Scientist: The target is a RimI-like ribosomal protein S18 acetylase from Actinomycetes: MAGLLAGAIAVAYHPVTVDIDRLVVDPSAHRQGIGRALVQDVVRRAEGRMIEVSTGRDNAPARRLYESLGFRTTRDVEVLAGLWVTRYAHCP

The starting nanobody, numbered sequentially like the target, is: QVQLQESGGGLVQAGGSLRLSCVASGRTHSLNVVVWFRQAPGKERKFVAAIVFERIRYAESVKGRFTISRDNAKNTVHLQMNSLKPEDTAVYYCHSEDVRTDAEYWGKGTQVTVSS

Structure prediction before any mutation:
Amino acid sequence: MAGLLAGAIAVAYHPVTVDIDRLVVDPSAHRQGIGRALVQDVVRRAEGRMIEVSTGRDNAPARRLYESLGFRTTRDVEVLAGLWVTRYAHCP
Amino acid sequence: QVQLQESGGGLVQAGGSLRLSCVASGRTHSLNVVVWFRQAPGKERKFVAAIVFERIRYAESVKGRFTISRDNAKNTVHLQMNSLKPEDTAVYYCHSEDVRTDAEYWGKGTQVTVSS
């Protein structure tokens, strides 16, 4: 390794689905495609399973990333008044 | 089973500080959605602070004094409480939701007592 972690992704691989629990990208590397590369690796390793992920509804960078990789919204969830989370799924 | 556990409560003099922690045990559960509530004796449970992925929200009564944060590596949420007032005396509960399954989890609460 180069000695610095530019990003990390936490993923749970289940028999029929894959869940991305968390994606963290170093702010200094945000526009360097690290997040995209991490998610692309998950898609490859999912081997055709449906992949689900959630992010804040107003998190435009994350939403653009997931949508650009073929994730589609499945629903929005209001956790508190005015605080929304968008759920995404990627189906092969 | 997912179980939430609060810690860090106690007795403190007015003007003091406490740091509460909320951890998930049992089955793996990411603390992406965590809300702190508090309940004073004889009162309704009230919202204190929330962290929902990258978004943070505070009740007006604690804004500027309390700070919520998440340690992703330890899967722990903290509530740093500064400039405590007797009115902050309550049992503090952490609540988490799994937005994937709609499951909700509550801790048993931790007592915070602020003496004047």

Where does it sit?

Colleague: Mostly on target strands, covering charged D19, D21, R22 and R75, hydrophobic V77, V79, L80, L83 and V85, and nearby loop residues D58 and N59. Structures and binding outcomes here are all predictions, with no measured affinities behind them.

Scientist: The first candidate is L31→E + F53→T + R55→T. In CDR1, L31 grazes target R22. In CDR2, F53 rests against target S54, T55 and V85, and R55 salt-bridges target D58.

Colleague: It is a far poorer predicted binder, with no reliable pose. Losing the ring at 53 may matter, but the edits can't be separated.

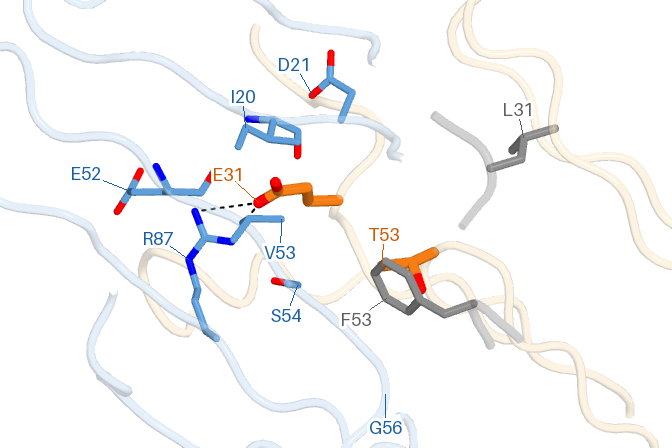
F53→T and L31→E near target D21, S54 and G56, with old side chains gray, new ones orange and target residues blue. Each close-up shows one of several predicted models, with close polar atoms joined by dashes; the text goes by what most predictions agree on, which may be fewer bonds.

Scientist: What about T28→I + F53→L + R100→S? T28 has no lasting contact, while CDR3's R100 pairs with target D19 and D21.

Colleague: The modelled interaction gets much weaker, and the placement is uncertain. Removing both the ring and those salt bridges could explain it.

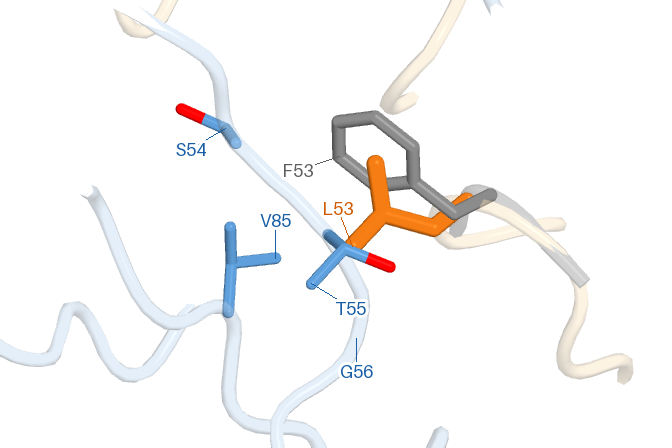
F53→L overlaid on the earlier pose, by target S54, T55 and V85.

Scientist: And R57→Y alone? This CDR2 arginine hydrogen-bonds to target A81's backbone and leans on L83.

Colleague: A far poorer predicted binder, lacking a dependable pose. In this background, the arginine's contacts seem to matter.

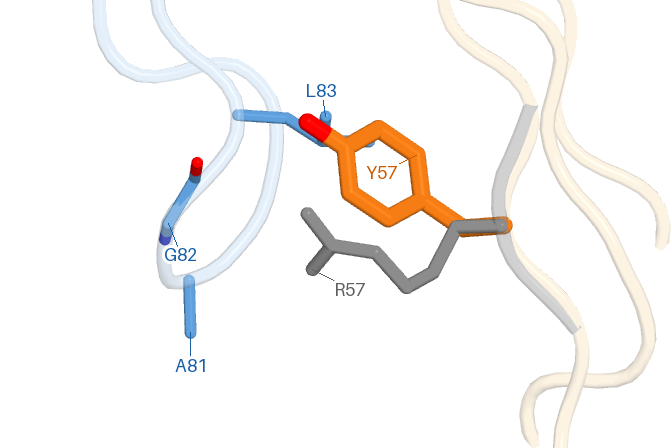
R57→Y overlaid on the earlier pose, by target A81 and L83.

Scientist: Next is T28→G + D102→E + E104→K. Only CDR3's D102 has a steady partner, target R75.

Colleague: The modelled interaction gets stronger, making this the current lead. E102 keeps the salt bridge and the other two make no lasting contact. Glutamate's longer reach may help, but the contacts don't settle it.

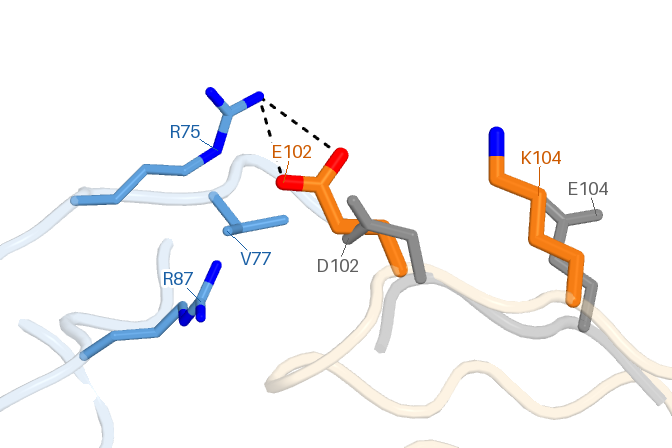
D102→E and E104→K, with target R75, V77 and R87.

Scientist: Then F53→N + E54→R + R55→K? F53 holds its patch, E54 brushes target N59, and R55 meets target D58 and L83.

Colleague: That is a much poorer predicted binder, with no settled pose. Again the ring is gone, though the charge reversal at 54 could contribute.

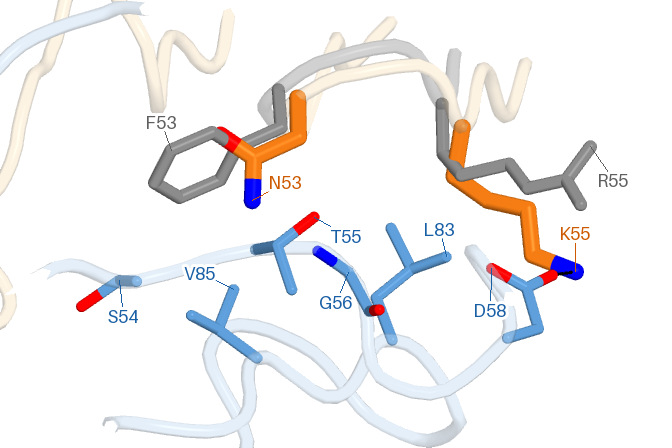
F53→N and R55→K near target S54, D58 and V85.

Scientist: How about N32→H + E54→Y + E102→M? CDR1's N32 hydrogen-bonds to target R22 and D21's backbone, E54 skims target N59, and E102 pairs with target R75.

Colleague: Predicted binding is about level, so the lead stays. H32 keeps only the backbone bond, Y54 lies against target N59, and M102 against target R75 and V77. New packing may offset lost polar contacts.

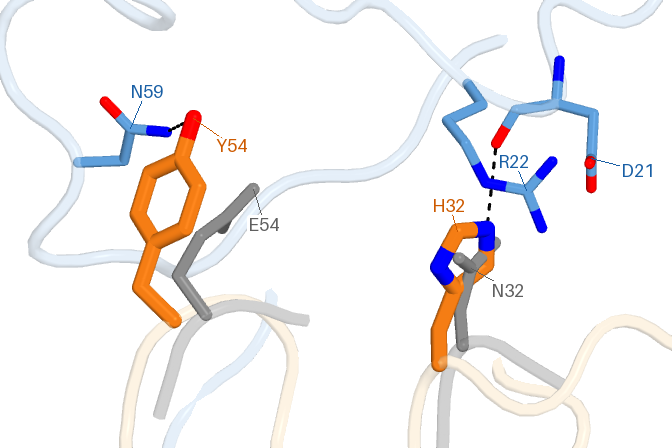
N32→H and E54→Y beside target D21, R22 and N59.

Scientist: Consider H29→Y + R57→Y + E97→L. H29 has no steady partner, R57 touches target A81 and L83, and CDR3's E97 just reaches target V77.

Colleague: This is a better predicted binder and becomes the current lead. Y57 hydrogen-bonds to target D58 while keeping L83, L97 packs against target V79, and Y29 stays free. Tyrosine 57 fared badly alone earlier, so its value apparently depends on context, perhaps on leucine replacing a charge beside the hydrophobic strand.

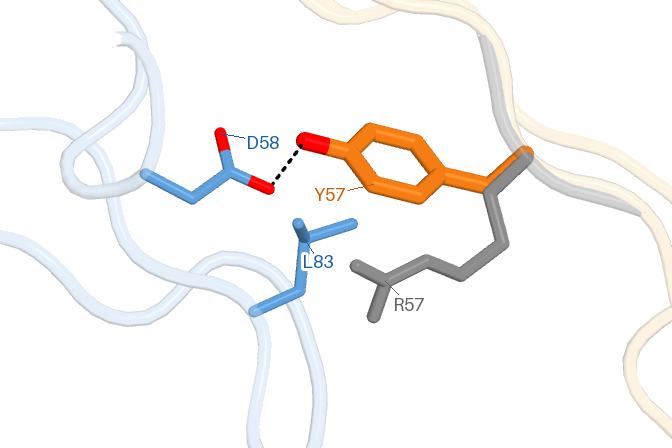
R57→Y by target D58 and L83, with the old binder overlaid on the new pose.

Scientist: What of V35→F + Y57→H + E102→P? V35 touches target L80, Y57 meets target D58 and L83, and E102 meets target R75 and V77.

Colleague: The modelled interaction gets far weaker, without a credible pose. Phenylalanine might crowd target L80, or proline distort CDR3.

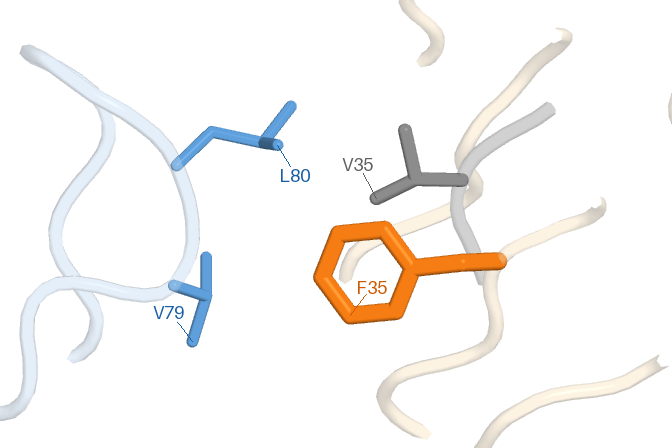
V35→F near target V79 and L80.

Scientist: And S30→I? That CDR1 serine hydrogen-bonds to target D21.

Colleague: Predicted binding is essentially unchanged, and the lead stands. Isoleucine packs against target D21 instead, and N32 loses a bond to it. The hydroxyl looks replaceable.

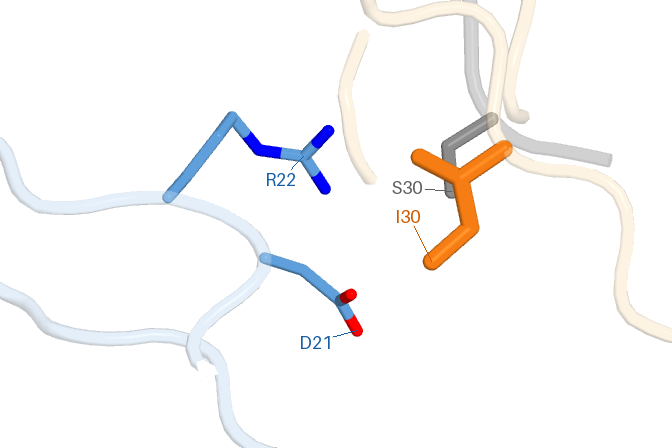
S30→I beside target D21 and R22.

Scientist: What about V33→F in CDR1, where valine rests on target V79?

Colleague: A far poorer predicted binder. The ring reaches target V85 too, but E54 and Y57 lose hydrogen bonds to target T55 and D58. The bulk probably displaces CDR2.

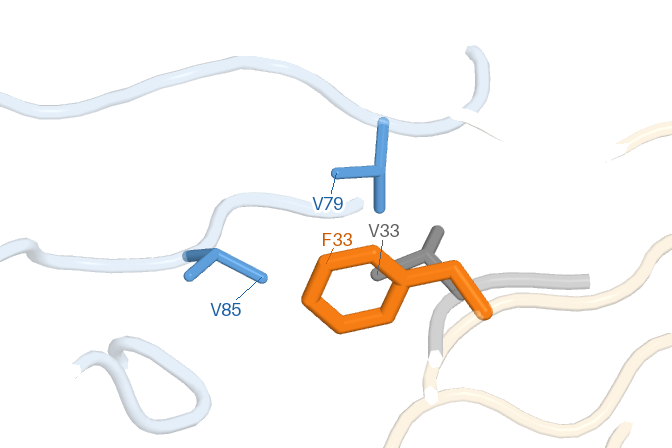
V33→F with target V79 and V85.

Scientist: Next, V35→Q + Y57→F + L97→E. V35 and L97 cover target L80 and V79, and Y57 bonds to target D58.

Colleague: The modelled interaction gets much weaker. Q35 still meets target L80, F57 touches L80 and L83 but cannot bond to D58, and E97 only skims the strand. Framework F47 also loses target L80. Polar side chains likely suit this greasy patch poorly.

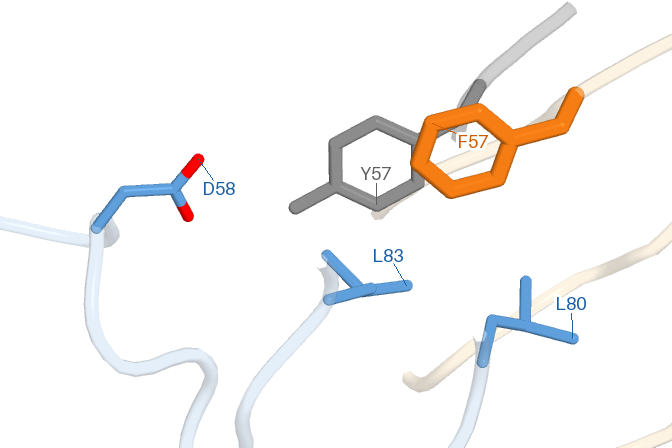
Y57→F near target D58, L80 and L83.

Scientist: Then F53→L + R55→K + V99→W? F53 and CDR3's V99 both touch target V85, and R55 meets target D58 and N59.

Colleague: It is a much poorer predicted binder, with no trustworthy pose. Tryptophan may be too large, and every replacement of F53 has accompanied this result, though never alone.

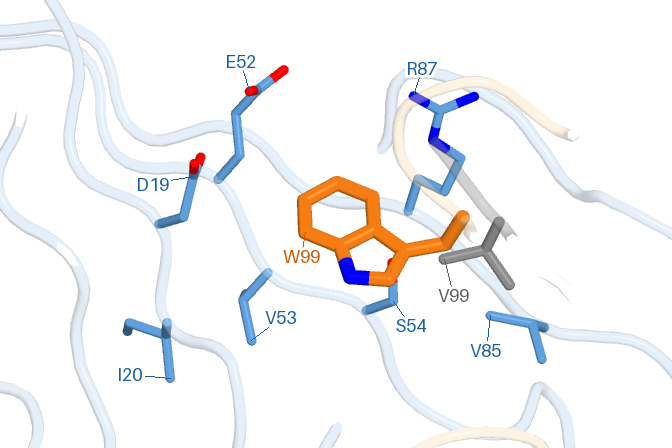
V99→W near target S54, V85 and R87.

Scientist: How does Y29→H + Y57→R + L97→R fare? Y29 is free, Y57 contacts target D58 and L83, and L97 contacts target V79.

Colleague: The modelled interaction gets weaker. R57 returns to target A81, and R97 touches target V79 and bonds to E78's backbone. These apparently don't make up for what goes, including the bond to target D58.

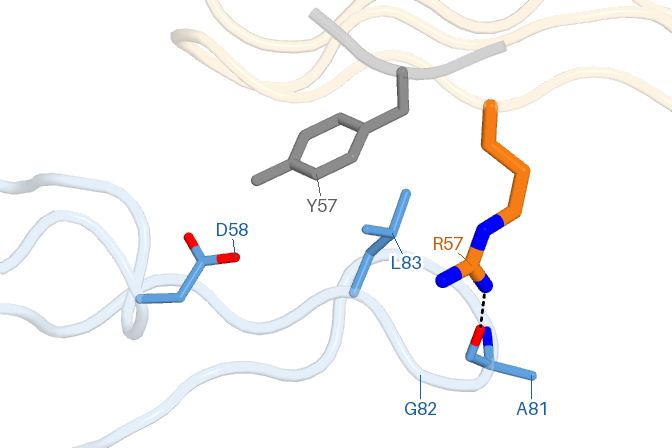
Y57→R by target D58, A81 and L83.

Scientist: And S30→G + V52→F + Y57→F? S30 and Y57 bond to target D21 and D58, and CDR2's V52 touches target L83.

Colleague: That gives a far poorer predicted binder. F52 spreads across target G56, V79, L83 and V85, but both hydroxyl bonds vanish and F47 leaves target L80. Crowding may add to the polar losses.

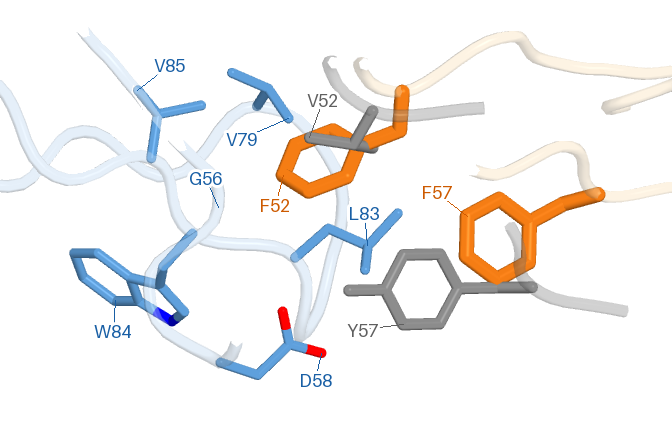
V52→F and Y57→F among target D58, V79, L83 and V85.

Scientist: What about E102→W, replacing the glutamate that meets target R75 and V77?

Colleague: The modelled interaction gets weaker. Tryptophan covers target R75, V77, V85 and R87, but L97 loses target V79 and framework N72 its bond to target R22. Since methionine was tolerated in a combination, bulk seems a likelier cause than lost charge.

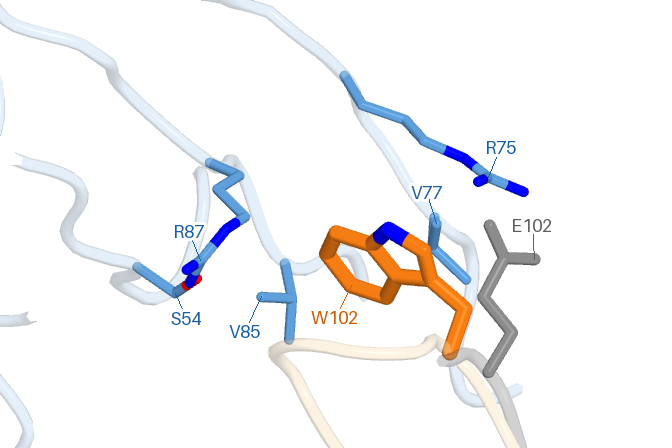
E102→W with target R75, V77, V85 and R87.

Scientist: And R55→G? The arginine salt-bridges target D58 and lies against N59.

Colleague: It is a better predicted binder and is now the current lead. Glycine makes no steady contact, and E54 loses its bond to target T55, so contacts don't explain the gain. Perhaps glycine eases the CDR2 turn.

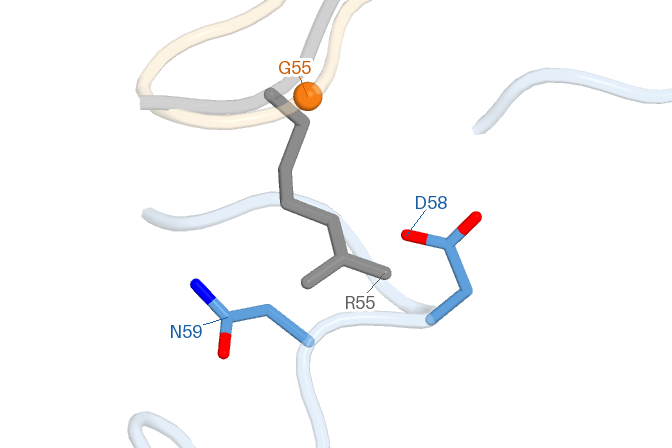
R55→G near target D58 and N59.

Scientist: Then N32→V, where asparagine hydrogen-bonds to target D21 and R22?

Colleague: The modelled interaction gets weaker. Valine hardly reaches either, and S30 loses its bond to target D21. This spot seems to need a hydrogen-bonding side chain.

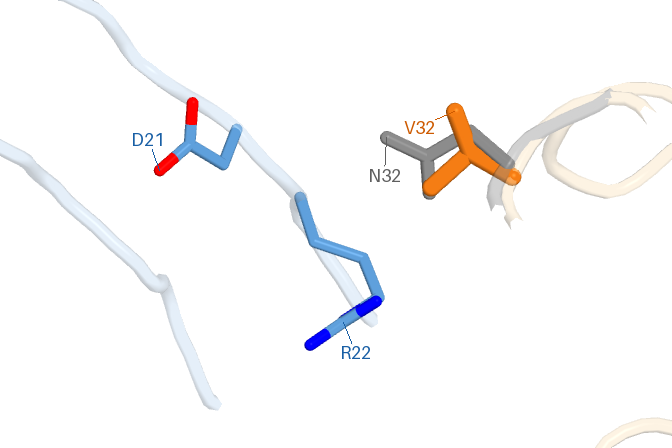
N32→V beside target D21 and R22.

Scientist: What of S30→G + N32→R + L97→K? S30 bonds to target D21, N32 to target D21 and R22, and L97 touches target V79.

Colleague: A poorer predicted binder. G30 loses contact, R32 salt-bridges target D21, and K97 meets target V77, V79 and E78's backbone. One salt bridge may not replace several hydrogen bonds, especially beside positively charged target R22.

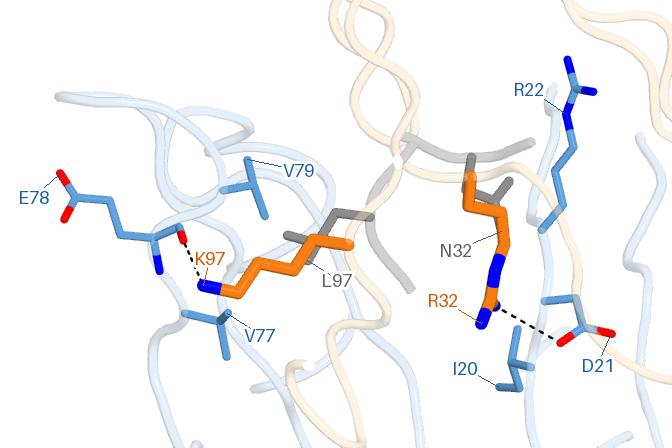
N32→R and L97→K with target D21, R22, E78 and V79.

Scientist: Which design comes out best?

Colleague: The one carrying T28→G + H29→Y + R55→G + R57→Y + E97→L + D102→E + E104→K: QVQLQESGGGLVQAGGSLRLSCVASGRGYSLNVVVWFRQAPGKERKFVAAIVFEGIYYAESVKGRFTISRDNAKNTVHLQMNSLKPEDTAVYYCHSLDVRTEAKYWGKGTQVTVSS

It is a far better predicted binder than the start, with moderate confidence in its interface.

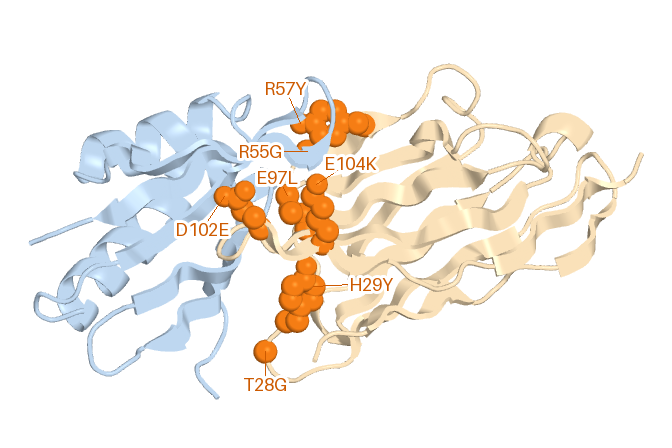
The final complex, with the target pale blue, the binder pale orange and changed side chains as orange spheres.

Scientist: So what does this target want?

Colleague: The predictions favor hydrophobic side chains of fitting size over target V79, L80, L83 and V85: the binder's V33, V35, F47, V52, L97 and V99, with F53 retained. Around them, they favor N32 bonding to target D21 and R22, R100 pairing with target D19, and E102 with target R75, though that charge may be dispensable. Y57 suits target D58 and L83 in the company of Y29 and L97, and glycine is preferred to arginine at 55.

They disfavor large rings at binder positions 33 and 102, and valine at 32. From combined edits only, they also argue against bulk at 35, 52 and 99, charge at 97, and removing the hydroxyl at 57. Touching more of the target does not by itself strengthen predicted binding.